# Substitutions in an antibody Fv designed against GldC

Target, gliding motility protein GldC: MKTSEINFKVTVDENHLPIKIEWSAPDSGEQSECKSVMISLWDAKENNTLRIDLWTKEMTVDEMKKFFHQNIMTLTDTYVRATNDNTTADAVRTFFAQVGKDIGVLK

Starting Fv, with heavy (HC) and light (LC) chains each numbered sequentially: VH: QVQLVQSGAEVKKPGASVKVSCKAFGYTFNNQDMHWVRQAPGQGLEWVGWINFFNGNTNYAQKFQGRVTMTRDTSISTAYMELSRLRSDDTAVYYCAREPEFHIYRLIWGQGTMVTVSS VL: DIQMTQSPSSVSASVGDRVTIACRASESVEFALNWYQQRPGKAPQLLIYAADNLDSGVPSRFSGSGSGTDFTLTINSLQPEDFATYYCQQLFSSPSTFGGGTKLEIK

Here is the predicted structure of the unmutated complex.
Amino acid sequence: MKTSEINFKVTVDENHLPIKIEWSAPDSGEQSECKSVMISLWDAKENNTLRIDLWTKEMTVDEMKKFFHQNIMTLTDTYVRATNDNTTADAVRTFFAQVGKDIGVLK
Amino acid sequence: QVQLVQSGAEVKKPGASVKVSCKAFGYTFNNQDMHWVRQAPGQGLEWVGWINFFNGNTNYAQKFQGRVTMTRDTSISTAYMELSRLRSDDTAVYYCAREPEFHIYRLIWGQGTMVTVSS
Amino acid sequence: DIQMTQSPSSVSASVGDRVTIACRASESVEFALNWYQQRPGKAPQLLIYAADNLDSGVPSRFSGSGSGTDFTLTINSLQPEDFATYYCQQLFSSPSTFGGGTKLEIK
Repeated sequence: MKTSEINFKVTVDENHLPIKIEWSAPDSGEQSECKSVMISLWDAKENNTLRIDLWTKEMTVDEMKKFFHQNIMTLTDTYVRATNDNTTADAVRTFFAQVGKDIGVLK
Repeated sequence: QVQLVQSGAEVKKPGASVKVSCKAFGYTFNNQDMHWVRQAPGQGLEWVGWINFFNGNTNYAQKFQGRVTMTRDTSISTAYMELSRLRSDDTAVYYCAREPEFHIYRLIWGQGTMVTVSS
Repeated sequence: DIQMTQSPSSVSASVGDRVTIACRASESVEFALNWYQQRPGKAPQLLIYAADNLDSGVPSRFSGSGSGTDFTLTINSLQPEDFATYYCQQLFSSPSTFGGGTKLEIK
């Protein structure tokens, strides 16, 4: 049995607004800064989704649009990997391809 | 840091089977897919399929349905691709490729395994 | 299946030239587009992942652009080691598919 950590450090200003987000995964050798983090947790005791969604003052609206769209698409990939439900995934991908054009992250 | 090491070259006769292995090093979690891609001599790249390390779910290109079997052994971080009823046009270099744990679409490739099918 | 069409199939250029290679998908692949370089007798090497992200150690003269269906690989100031075959790959849907390749030859 082995325990691995994924860490986030969030620096806030005097108004408690995030100004810096650092993440690391020491066992994987990853360490960097990011402008936004979106975390979804399945709480086994409550059988419910918890979310932690943060962004710094440096995150632009255009960056958030791209991040949002990429999140939906990559979460859909994870859903397929876990469930093998390609039919639902294809429907999501088709809809969000149009969303990507509408919000300007796709040409 | 992260790498994939494949088994050595194989020479097979038509009608035989081949099983290629791909061992992953430097990964912390076994949730990712392992892809298999081949390249016949002088030809382009052709996707064969993927296997998910966690649950063993597979997806094969239709061309290989019924002839390919992908398996994995999570205890040794190794994926396998077995191709049966070999034909001369299965002669190719077979690559494994895996997404890193924290980067979307940034595939890490193995060194390739030459499979030669000849009489 | 999503077909990937590369153009041109071959190009002759001189050291120092700027070269542009196109990859077109039959359906949107969002940002799930990789570019590879393959030198004769060698395995493919990842250059660009997720449309426009340079892989570690890839020279900055390489760049990728595009989203949706139309993608471009650009090589600025061509070097002798850049004479190779280039492939695009979509990772958006199964089966993953590759372009037919673009052979870059010395003039």

All structures and outcomes here are computed predictions rather than measurements, so real binding may differ.

## 1. HC T28H

Problem: HC T28, in CDR-H1, hydrogen-bonds to target S28. What does histidine do here?

Solution: The mutant ranks about level with the starting design, which remains the template. HC H28 makes no stable contact and several other interactions lapse, but HC Y27 now lies against target D27 and S28, perhaps compensating.

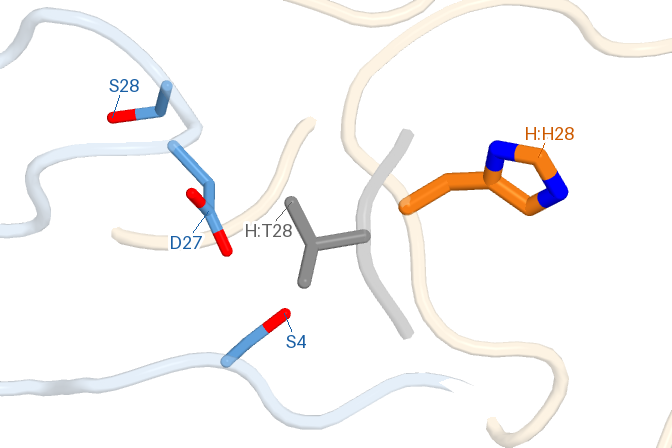
HC T28H near target S4, D27 and S28, with the old side chain gray, the new one orange and target residues blue. These views use one predicted model apiece and draw its polar contacts as dashes; some don't hold up in repeat predictions, and the text doesn't count them.

## 2. LC E30M

Problem: LC E30, in CDR-L1, hydrogen-bonds to target H69 and rests against M73 and L106. How does methionine compare?

Solution: It ranks lower and is dropped. The complex cannot be modelled with confidence, so the cause is uncertain, though methionine lacks the carboxylate that bonded to target H69.

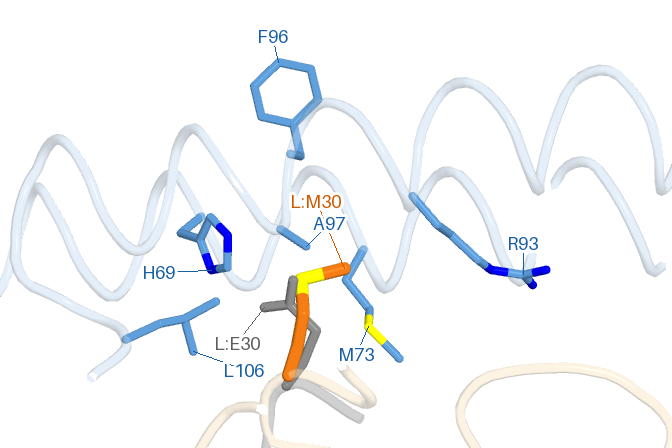
LC E30M with target H69, M73 and L106.

## 3. LC E30D

Problem: What if that same glutamate, touching target H69, M73 and L106, becomes aspartate?

Solution: This is predicted to improve binding, and the mutant becomes the template. LC D30 keeps those contacts and also packs against target H69. The shorter acid probably fits more snugly.

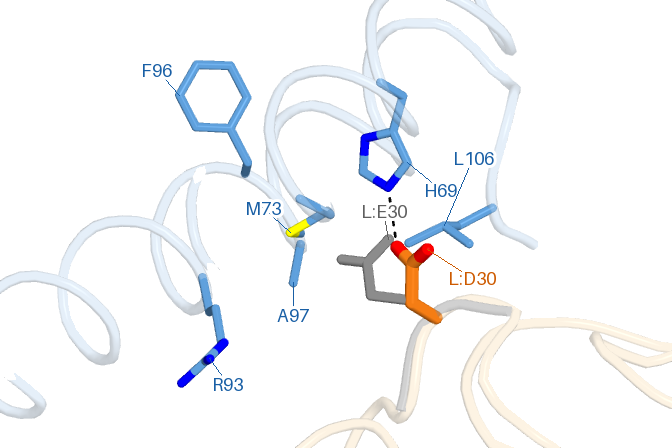
LC E30D with target H69, M73 and L106.

## 4. LC F92I

Problem: LC F92, in CDR-L3, lies against target M73 and R93. What happens with isoleucine?

Solution: The ranking hardly moves, and the template stays. LC I92 still meets target M73, and its backbone hydrogen-bonds to R93, possibly offsetting the lost ring packing.

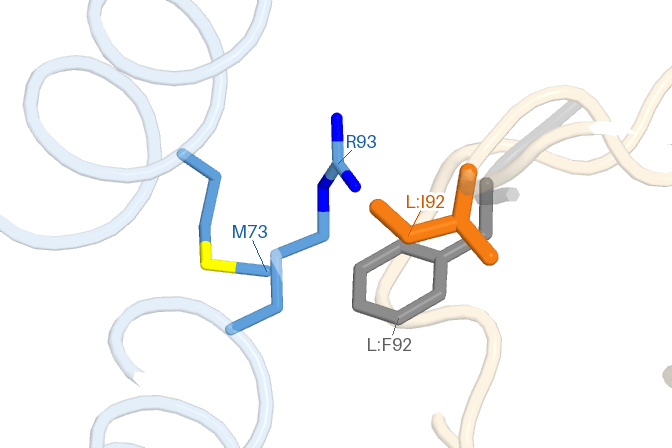
LC F92I with target M73 and R93.

## 5. LC S28Y

Problem: LC S28, in CDR-L1, only grazes target A97 and L106. How does tyrosine fare?

Solution: It scores alongside the template and is not kept. The ring packs against both residues, but LC F31 loses contact with target V105, so gain and loss may cancel.

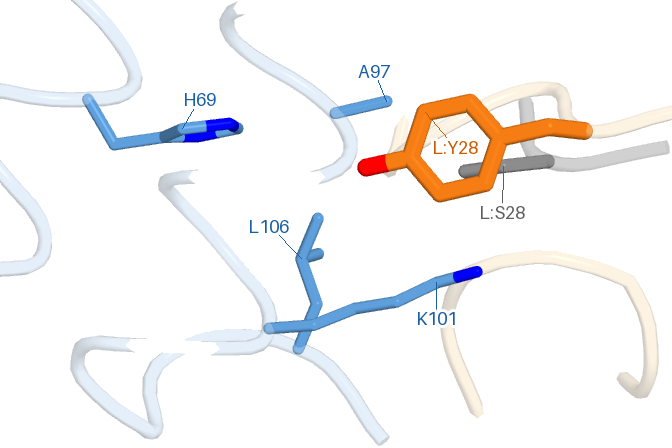
LC S28Y with target A97 and L106.

## 6. HC D33E

Problem: HC D33, in CDR-H1, sits against target R81 and forms a salt bridge with it. What does a longer acid do?

Solution: Predicted binding is about the same, so the template stands. Glutamate preserves both interactions. HC N57 loses its bond to the target R81 backbone and LC D30 leaves target L106, apparently at little cost.

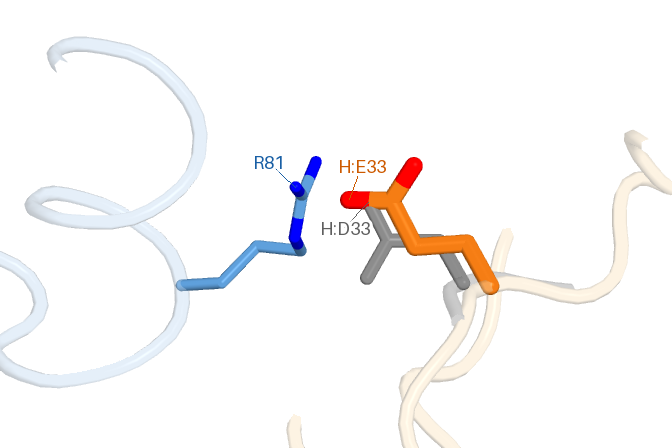
HC D33E with target R81.

## 7. HC D33Q

Problem: What if neutral glutamine replaces the aspartate paired with target R81?

Solution: The mutant ranks roughly even with the template and is set aside. HC Q33 touches target R81 without a salt bridge, suggesting that this charge pair brings little net benefit.

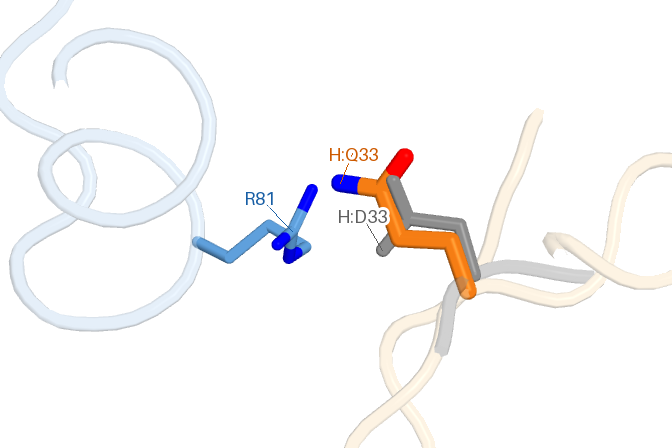
HC D33Q with target R81.

## 8. HC N57Y

Problem: HC N57, in CDR-H2, hydrogen-bonds to the backbone of target R81 and contacts N84. How does tyrosine compare?

Solution: It makes little difference, and asparagine stays. HC Y57 gives up the hydrogen bond and lies against target T83 and N84, seemingly an even trade.

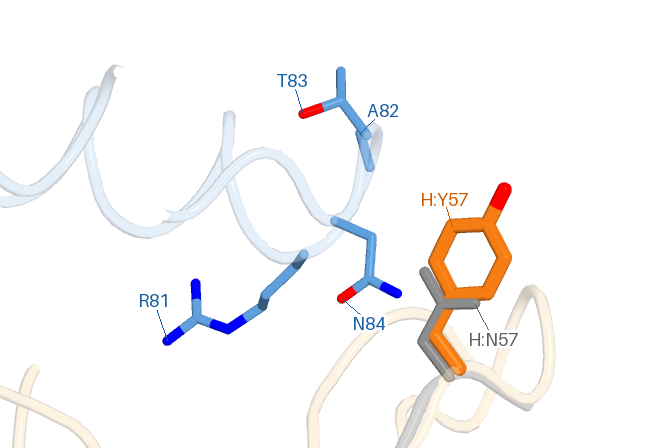
HC N57Y with target R81, T83 and N84.

## 9. HC D33A

Problem: HC D33 still forms its salt bridge with target R81. What follows from substituting alanine?

Solution: The mutant scores far above the template and replaces it. HC A33 still touches target R81, HC W50 now packs against that arginine too, and the LC F92 backbone gains a bond to target R93. Since glutamine removed the charge without benefit, small size is the likely advantage, letting tryptophan and arginine meet.

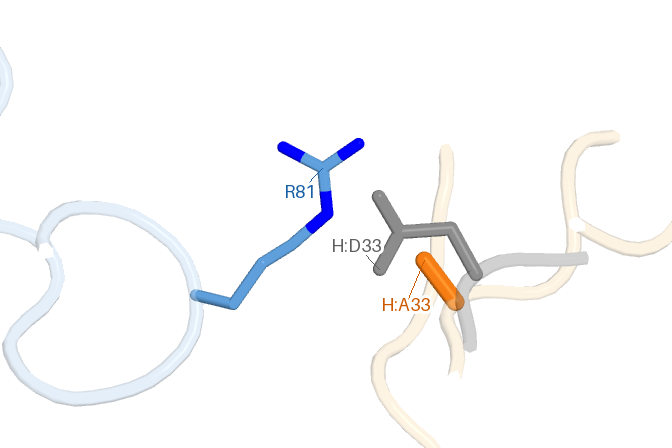
HC D33A with target R81.

## 10. HC T28R

Problem: HC T28 hydrogen-bonds to target S28 in this template too. What does arginine do?

Solution: It ranks far lower and is rejected. HC R28 keeps the bond, touches target S4 and forms a salt bridge with target E30, yet HC E101 and F102 both lose contact with target S28. The long side chain may disturb CDR-H3 more than histidine, which spared the F102 contacts.

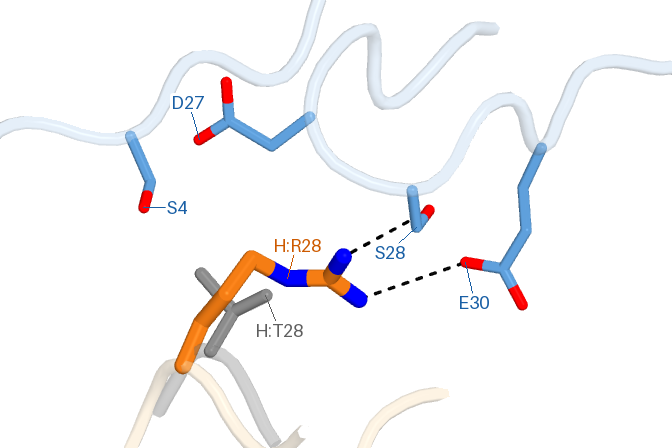
HC T28R with target S4, S28 and E30.

## 11. HC W50M

Problem: HC W50, in CDR-H2, rests against target V80 and R81. How does methionine fare?

Solution: It is predicted to impair binding greatly, so tryptophan stays. HC M50 makes no lasting contact, HC A33 loses target R81, and HC N57 loses both R81 and N84. The broad, rigid ring probably supports this whole patch.

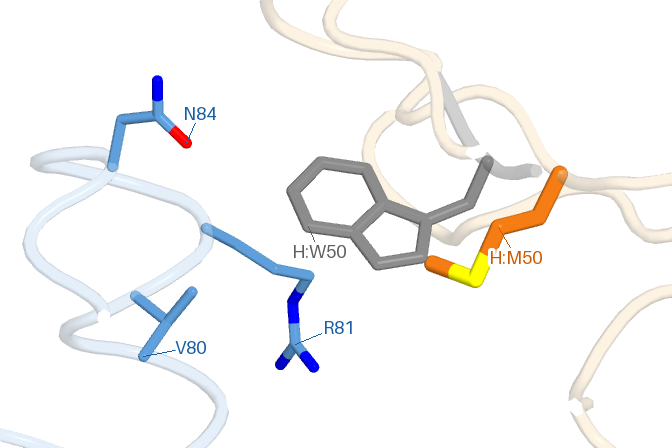
HC W50M with target V80, R81 and N84.

## 12. LC P95Y

Problem: LC P95, in CDR-L3, has no consistent contact with the target. What happens with tyrosine?

Solution: The rank is essentially unchanged, and the template is retained. LC Y95 finds no stable partner either. Neighboring LC S94 gains hydrogen bonds to target N86 and R93, perhaps because the loop relaxes, but the contacts do not explain why no benefit follows.

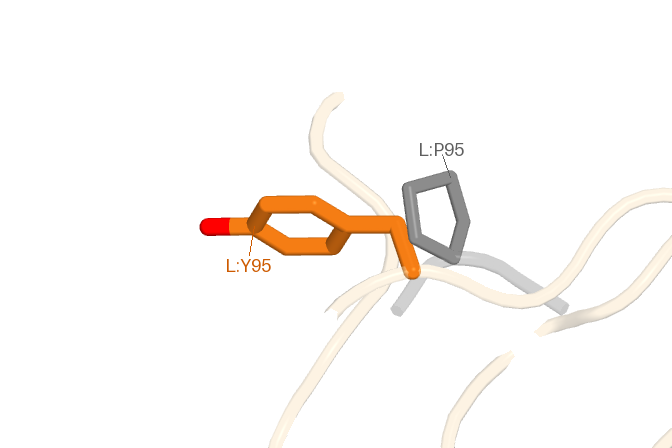
Close-up of LC P95Y.

## 13. HC N52T, N57D and E101D

Problem: In CDR-H2, HC N52 brushes target R81, while HC N57 bonds to that residue's backbone and touches target N84. In CDR-H3, HC E101 hydrogen-bonds to target S28. What do N52T, N57D and E101D do together?

Solution: The mutant scores far below the template and is discarded. HC T52 packs against target R81, but HC D57 only skims target N84 and HC D101 has no stable contact. HC N55 also loses its bond to the target R81 backbone. Lost hydrogen bonds are a plausible cause, though no single substitution can be blamed.

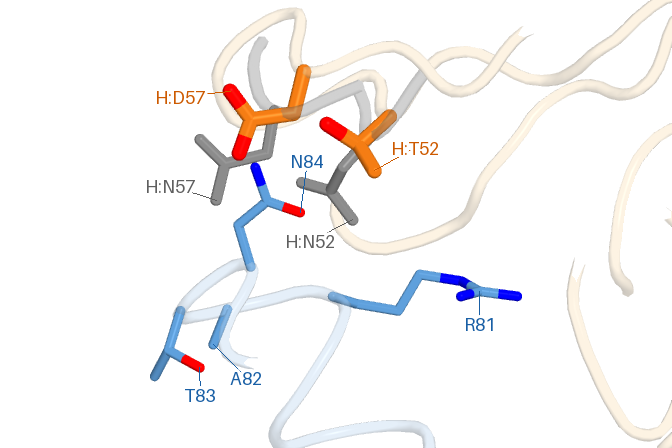
HC N57D and N52T with target R81, A82, T83 and N84.

## 14. HC I104P with LC S94T and P95Y

Problem: HC I104, in CDR-H3, contacts target T74, while LC S94 and P95, in CDR-L3, have no regular target partners. How does combining I104P, S94T and P95Y turn out?

Solution: The mutant ranks higher, and all three substitutions are carried forward. HC P104 still meets target T74. LC T94 hydrogen-bonds to target N86 and R93 and packs against N86, which LC Y95 grazes. HC N59 gains a bond to target N84. These polar contacts may explain the gain, but credit cannot be divided, and P95Y alone was neutral.

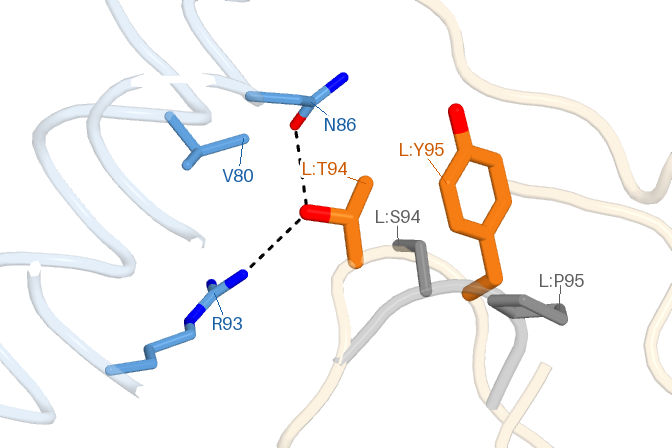
LC S94T and P95Y with target V80, N86 and R93.

## 15. HC W50D

Problem: What if aspartate replaces HC W50, which lies against target V80 and R81?

Solution: The mutant ranks far lower and is not adopted. HC D50 has no stable contact, HC A33 and N57 lose target R81, and HC N59 loses target N84. New contacts from LC D52 to target K66 and from LC S67 to target L106 and K107 do not compensate. As with methionine, the missing ring is the likely cause.

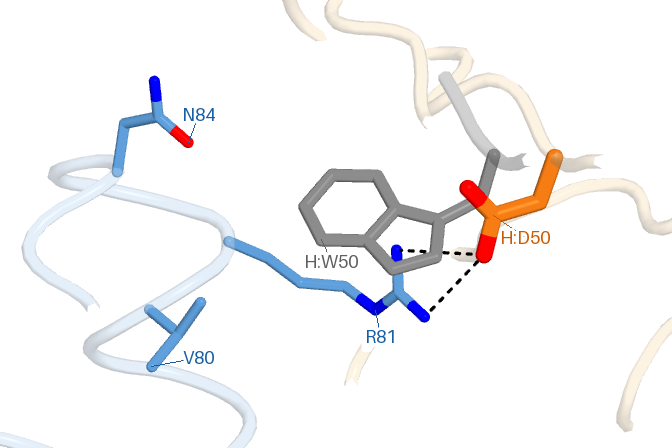
HC W50D with target V80, R81 and N84.

## What GldC wants from a binder

The best design is mutant 14, which ranks far above the start and carries HC D33A and I104P with LC E30D, S94T and P95Y.

Its sequence: VH: QVQLVQSGAEVKKPGASVKVSCKAFGYTFNNQAMHWVRQAPGQGLEWVGWINFFNGNTNYAQKFQGRVTMTRDTSISTAYMELSRLRSDDTAVYYCAREPEFHPYRLIWGQGTMVTVSS VL: DIQMTQSPSSVSASVGDRVTIACRASESVDFALNWYQQRPGKAPQLLIYAADNLDSGVPSRFSGSGSGTDFTLTINSLQPEDFATYYCQQLFSTYSTFGGGTKLEIK

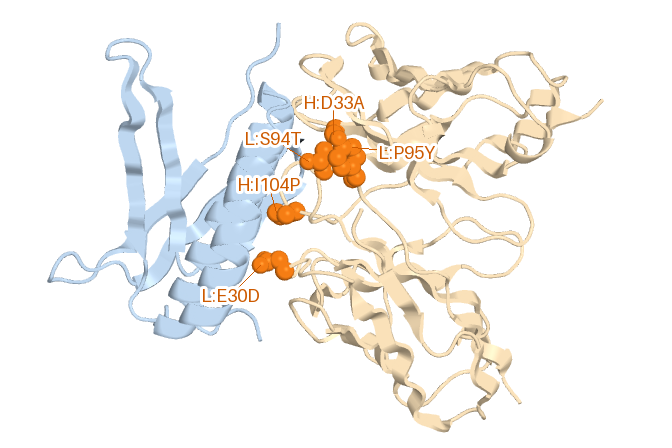
The whole final complex, with the target pale blue, the binder pale orange and side chains that differ from the start as orange spheres.

Around target V80 and R81, the predictions favor tryptophan at HC 50 beside a small residue at HC 33. In the final model, HC E99 supplies a salt bridge to R81, while HC N55, N57 and N59 hydrogen-bond along the target stretch from R81 to N86.

Elsewhere, HC F29 and F102 provide aromatic packing around target I6, bordered by hydrogen bonds from HC T28 and E101 to target S28 and from HC H103 to target E30. A short acid is favored at LC 30, facing target H69, and either phenylalanine or isoleucine at LC 92 covers target M73. LC T94, bonding to target N86 and R93, is favored in combination with LC Y95 and HC P104.

The predictions disfavor replacing HC W50, placing arginine at HC 28 or methionine at LC 30, and combining HC N52T, N57D and E101D. They suggest judging a side chain by its effect on its neighbors as well as its own contacts, since one mutant gains a salt bridge and ranks far lower, while another gives one up and ranks far higher.